# A nanobody against ClpS, one swap at a time

The target was the ATP-dependent Clp protease adaptor ClpS from a Rhodothermales bacterium: MRMEEQIAVAVEVDEAPEEGVALGAPWFVILFNDEIHSFDEVVLQVMKATGCSMRRAASLTLKAHNSGQAGVYSGDIGECVRVQAVLSEIALRTELRG

The starting binder was this nanobody: QVQLVESGGGLVQAGGSLRLSCAASRSLSGLLGIGWYRQAPGKQRELVADILLLGLAVYADSVKGRFTIARDNAKNTAYLQMNSLKPEDTAVYYCNALTPDDPGDDLWGQGTQVTVSS

Computed backbone of the complex, before any changes:
Amino acid sequence: MRMEEQIAVAVEVDEAPEEGVALGAPWFVILFNDEIHSFDEVVLQVMKATGCSMRRAASLTLKAHNSGQAGVYSGDIGECVRVQAVLSEIALRTELRG
Amino acid sequence: QVQLVESGGGLVQAGGSLRLSCAASRSLSGLLGIGWYRQAPGKQRELVADILLLGLAVYADSVKGRFTIARDNAKNTAYLQMNSLKPEDTAVYYCNALTPDDPGDDLWGQGTQVTVSS
Repeated sequence: MRMEEQIAVAVEVDEAPEEGVALGAPWFVILFNDEIHSFDEVVLQVMKATGCSMRRAASLTLKAHNSGQAGVYSGDIGECVRVQAVLSEIALRTELRG
Repeated sequence: QVQLVESGGGLVQAGGSLRLSCAASRSLSGLLGIGWYRQAPGKQRELVADILLLGLAVYADSVKGRFTIARDNAKNTAYLQMNSLKPEDTAVYYCNALTPDDPGDDLWGQGTQVTVSS
């Protein structure tokens, strides 16, 4: 991410899917760092893709920046494919892992 | 560590305006986000507005169009401009910051009371 301000490493990797709906084998969407998009731009797209809060999306985006990658979503494969498609709308680099 | 001090609360008639300030003891440029939450008696603390490092902001549906959040990195201060206030906006308003230094460490101010009379 292109960062106008200095930010130190802060955020843990994403957790397994939450309760409420039984899920099959978990799949993960991994977001990779890039040096093209601004921090706020990536955060907005992560929010759009995953539905998470701005604070969580910011933490995940910082993780990808500082660690090279971050798991931003987990769930069934169909949900992960949808999340990946939304992240790809602005050409963010991602990977599915099952 | 970062200390946050809220100010600007008070008593105001419905339809009035207030501006809350949140002064940080450390540069705001070192914060991932800074925002405002509120808690009315007997209710859970709820997000009012939040603003990111480069200015992306989000608002609760109940305040959209009436409240504006801003950050002034030169003054290490975040502001919440509250217009068209309603009695249901009555609450203690808390400033909160997310720092990158400790991912589990949310930082809260002591709160400032806002009371909107009908």

The site was a helical surface on ClpS, where greasy residues, including Phe39, Val43, Leu44, Met54 and Leu62, lay alongside charged Asp40 and Arg55. The nanobody approached it with all three CDR loops. Residues are numbered sequentially along each chain, not by an antibody scheme.

All structures and binding effects described here were predicted by computer, not measured at the bench. A script chose the swaps, and each candidate was compared with the working design, the best found up to then.

## 1. L54I

We began with L54I in CDR2, which underperformed in silico. Binder Leu54 had rested against target Glu4 and Asp40, with a backbone hydrogen bond to Asp40. Isoleucine left the binder without a reliable pose. It is just as greasy, but branches closer to the backbone, which may have disturbed that bond.

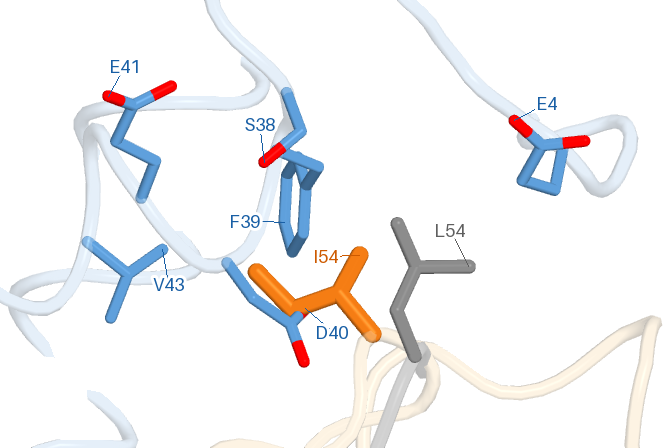
L54I overlaid on the earlier pose near Glu4 and Asp40, with the old side chain gray, the new one orange and target residues blue. Throughout, dashed lines are the polar contacts of just the one model drawn; the discussion ignores those that don't recur across predictions.

## 2. L52E

With L52E, also in CDR2, predicted affinity was lower. Binder Leu52 had nestled against target Asp40, Val43 and Met54, and the candidate found no convincing placement. Glutamate probably suited this spot poorly, bringing charge to a largely greasy patch beside an acid.

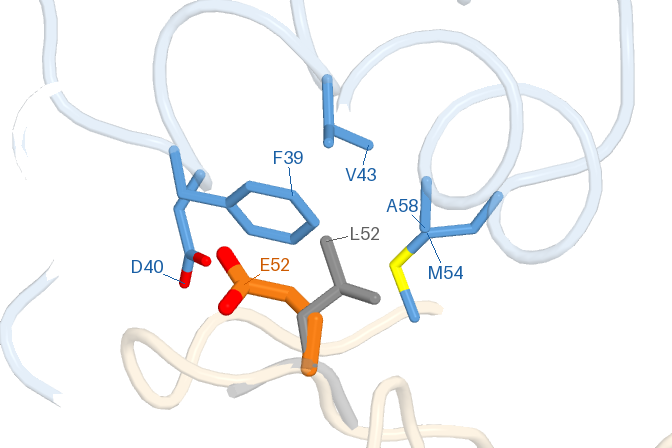
L52E overlaid on the earlier pose, near target Asp40, Val43 and Met54.

## 3. I51Y

The neighboring swap, I51Y, was strongly disfavored by the calculation. Binder Ile51 had only grazed target Met54, so lost contacts hardly explain why the pose became uncertain. This position usually faces into a nanobody's core, where tyrosine may not have fitted.

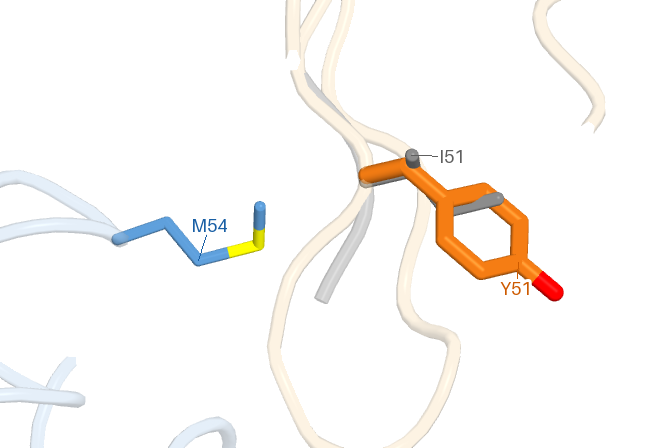
I51Y overlaid on the earlier pose, beside target Met54.

## 4. L52K

Next, L52K was predicted to diminish binding sharply. No dependable pose replaced leucine's fit against target Asp40, Val43 and Met54. Lysine might in principle have paired with Asp40, but both signs of charge had now fared badly, suggesting that this patch favored a nonpolar partner.

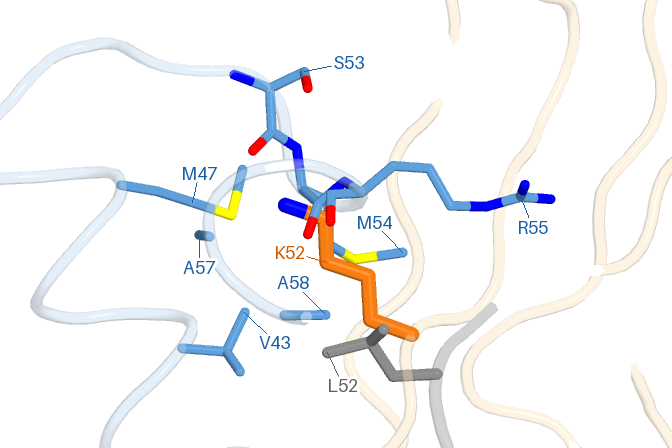
L52K overlaid on the earlier pose, near target Val43, Met54 and Arg55.

## 5. L32Q

In CDR1, L32Q was predicted to be tolerated, with little net change. Glutamine kept leucine's contacts with target Phe39 and Leu62 but let go of Ile7. The pose shifted: binder Leu98 reached Ala58 and Leu62, and the Pro100 backbone bonded to Asn66, while Asp50's packing and Asn96's backbone bond to target Arg55 disappeared. Gains and losses apparently balanced, and the working design kept leucine.

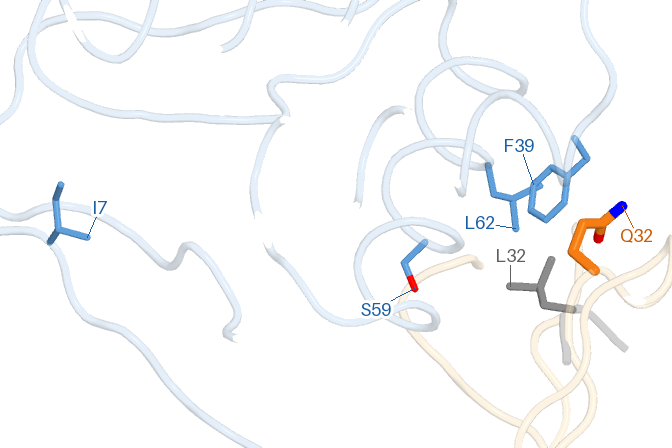
L32Q with target Ile7, Phe39 and Leu62.

## 6. G30D

G30D, in the same loop, left predicted affinity about unchanged. Binder Gly30 had merely brushed target Gln6, and aspartate made no lasting contact. The charge presumably stayed in water, and the swap was not retained.

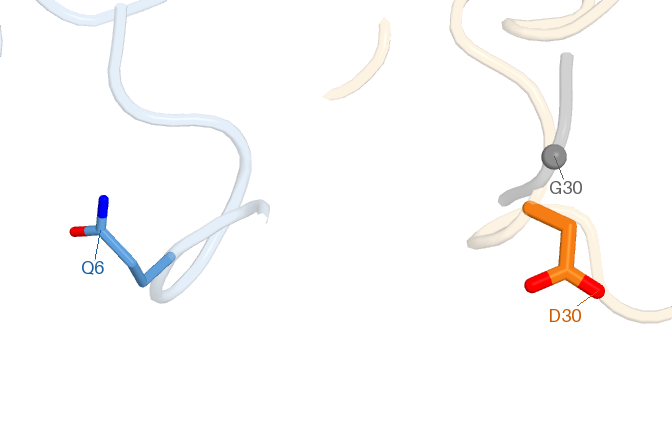
G30D beside target Gln6.

## 7. L56P

Back in CDR2, L56P outperformed the working design in silico. Binder Leu56 had touched target Asp40, Leu44 and Met54, and its backbone had hydrogen-bonded to Asp40. Proline, which has no backbone NH, kept only the packing against Asp40 and Leu44.

The pose moved as well. Binder Leu53 gained a backbone bond to Asp40 as Gly55 lost one, Leu54 met target Glu5, and Leu98 met Ala58. Asp50's packing and Asn96's backbone bond to Arg55 dropped away. Proline may have stiffened the loop in a useful shape. This candidate became the working design.

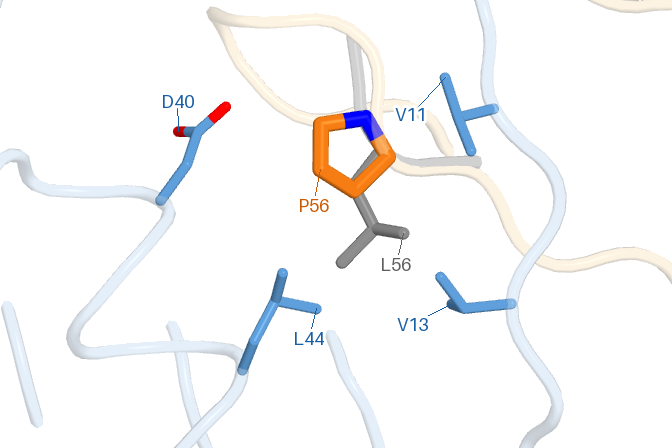
L56P near target Asp40 and Leu44, with the old binder overlaid on the new pose.

## 8. P100L

P100L, in CDR3, was predicted to be highly damaging. Both proline and leucine only skimmed target Leu62 and Asn66. The losses came elsewhere: binder Leu53 left target Met3, Leu54 left Glu5, and Asp106 lost a salt bridge to Arg55. Proline's contribution may therefore have been to hold the loop's shape.

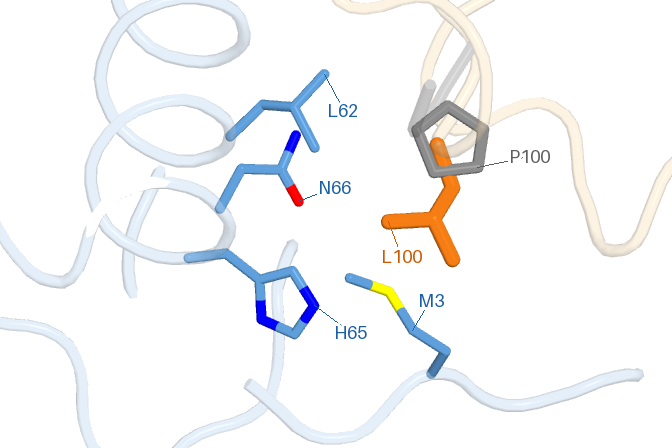
P100L with target Leu62 and Asn66.

## 9. L32D

For L32D in CDR1, predicted affinity was much lower. Binder Leu32 now lay against target Met3, Phe39 and Leu62, and aspartate gave no trustworthy pose. Since neutral glutamine had been accepted, the likely trouble was burying a short, charged side chain against hydrophobic residues.

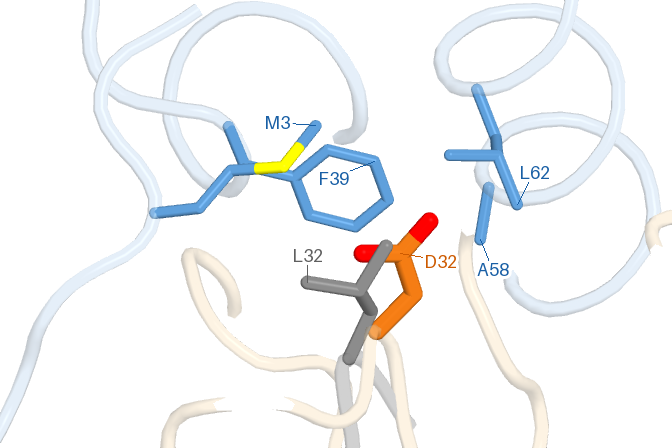
L32D overlaid on the earlier pose, near target Met3, Phe39 and Leu62.

## 10. I51P

The CDR2 swap I51P underperformed badly in silico. Binder Ile51 was by now touching target Ala10, and with proline the complex could not be placed reliably. Proline can disrupt a beta strand, so this result, like tyrosine's, hinted that isoleucine supported the nanobody's own structure.

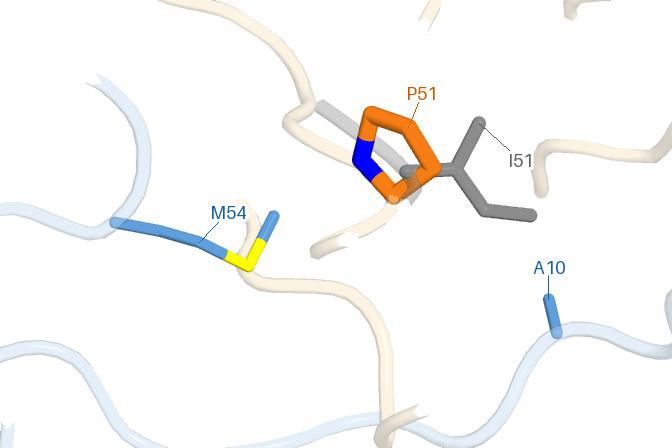
I51P overlaid on the earlier pose, near target Ala10 and Met54.

## 11. L53S

The calculation neither favored nor disfavored L53S in CDR2. Serine gave up leucine's packing against target Met3, Glu4 and Glu5 but preserved the backbone hydrogen bond to Asp40. The main chain seemed to matter more here than side-chain contact with the target's N-terminal stretch. The working design stayed as it was.

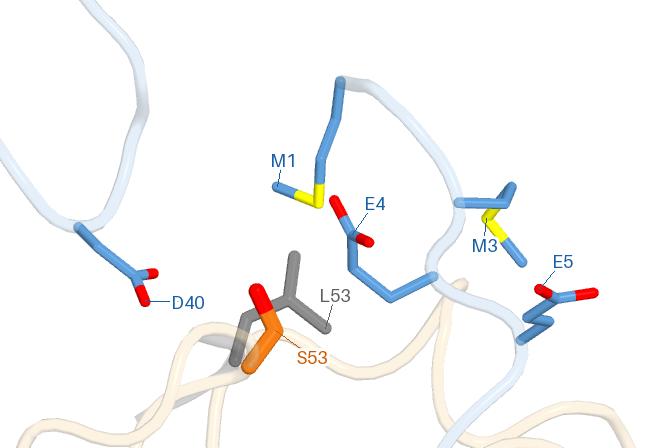
L53S with target Met3, Glu4, Glu5 and Asp40.

## 12. D50E

Although chemically conservative, D50E in CDR2 was heavily disfavored by the calculation. Binder Asp50 had leaned on target Met54 and formed a salt bridge with Arg55. Glutamate kept the charge, yet no credible pose emerged. Its extra carbon probably misplaced the carboxylate or crowded the interface.

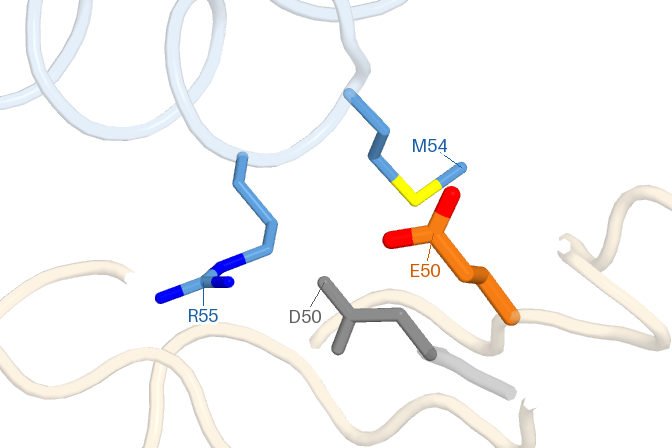
D50E with target Met54 and Arg55.

## 13. L52W

L52W, in CDR2, was predicted to diminish binding greatly. Leucine's packing against target Asp40, Val43 and Met54 again gave way to an uncertain pose. Tryptophan is hydrophobic but much larger, so, taken with glutamate and lysine, it suggested that this spot required both nonpolar character and modest size.

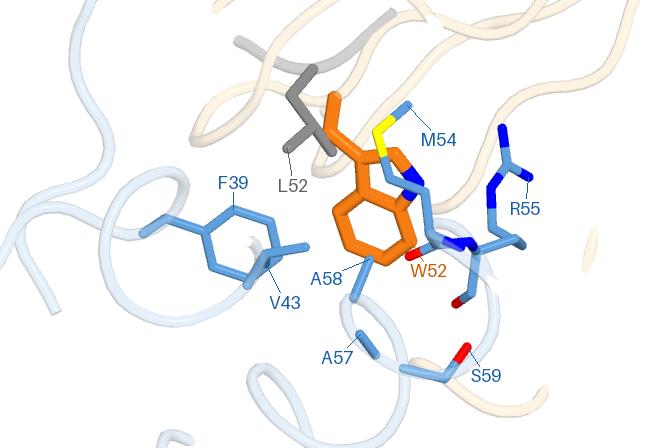
L52W overlaid on the earlier pose, near target Phe39, Val43 and Met54.

## 14. G33I

In CDR1, G33I was predicted to boost binding greatly. Binder Gly33 had scarcely reached target Arg55, whereas isoleucine packed against Met54, Arg55 and Ala58. It likely filled a gap, covering greasy surface that can include arginine's hydrocarbon stem.

Some contacts went: binder Asp50 left target Met54, Leu98 left Arg55, and Asp106 lost its salt bridge to Arg55. That bridge was evidently dispensable in this setting. The swap joined L56P in the working design.

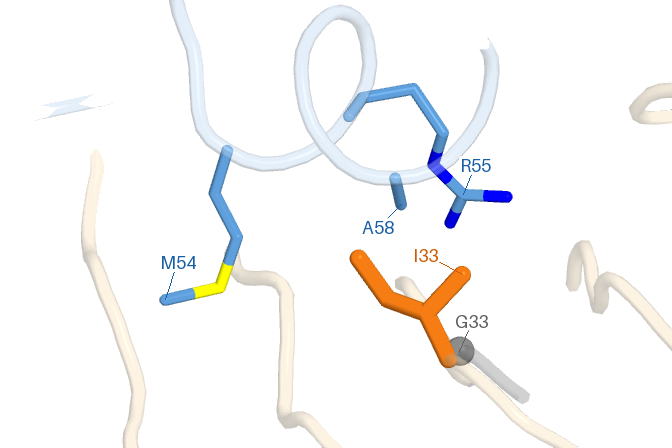
G33I with target Met54, Arg55 and Ala58.

## 15. L32D

On this new background, L32D was predicted to be severely damaging. Binder Leu32 had still been covering target Phe39 and Leu62, and aspartate once more left no reliable pose. Added packing from neighboring Ile33 apparently could not offset a charge on this greasy surface.

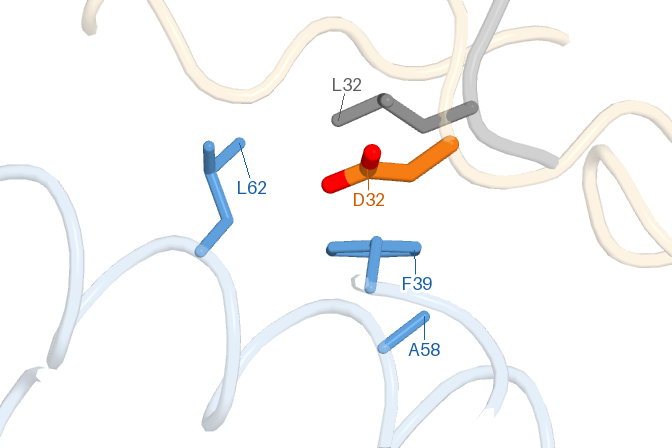
L32D overlaid on the earlier pose, near target Phe39, Ala58 and Leu62.

## 16. I34D

With I34D in CDR1, predicted affinity was far lower. Binder Ile34 had only a glancing contact with target Arg55, which does little to explain why the pose became doubtful. This side chain normally points into the nanobody's core, so aspartate may have unsettled the fold instead of pairing with the arginine.

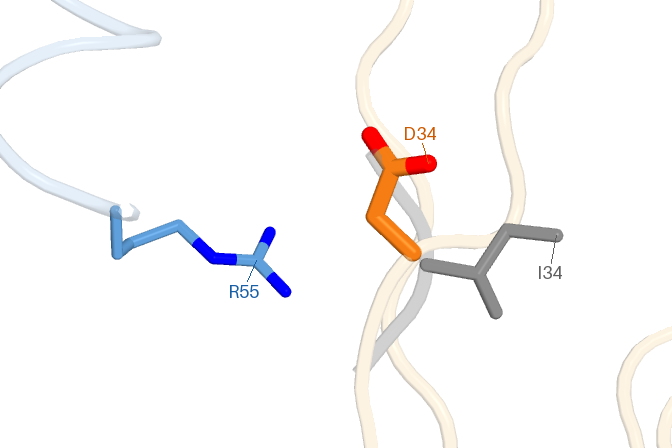
I34D overlaid on the earlier pose, beside target Arg55.

## What the predictions favor against ClpS

The best design overall came from candidate 14 and carried L56P and G33I. It far outperformed the start in silico, with a confidently modelled interface.

Its sequence was: QVQLVESGGGLVQAGGSLRLSCAASRSLSGLLIIGWYRQAPGKQRELVADILLLGPAVYADSVKGRFTIARDNAKNTAYLQMNSLKPEDTAVYYCNALTPDDPGDDLWGQGTQVTVSS

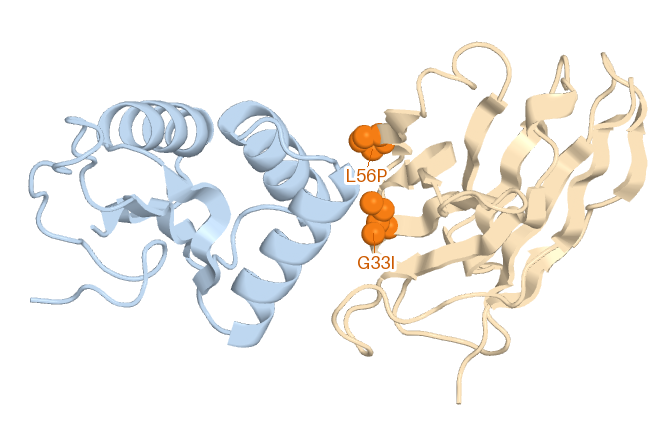
The final complex, with the target pale blue, the binder pale orange and the side chains changed from the start as orange spheres.

So what did this target want? First, the predictions favored medium-sized nonpolar side chains over its helices. Binder Leu52 covered target Asp40, Val43, Leu44 and Met54, while Ile33 covered Met54, Arg55 and Ala58. Leu32 met Phe39 and Leu62, although glutamine had been tolerated there. Pro56 on Leu44, Val58 on Met54, and Leu98 on Ala58 and Leu62 completed the packing.

Second, they favored precisely placed partners for the target's charges. Arg55 took a salt bridge from binder Asp50 and hydrogen bonds from Asn96 and framework Tyr37. Asp40 bonded to the binder backbone at 53, where serine also served, and at 54, where leucine was preferred to isoleucine.

Finally, they favored prolines at binder positions 56 and 100 and isoleucines at 34 and 51, probably for shape. The things to avoid were charge or great bulk at 52, aspartate at 32, a longer acid at 50, and assuming that a residue with little target contact is free to change.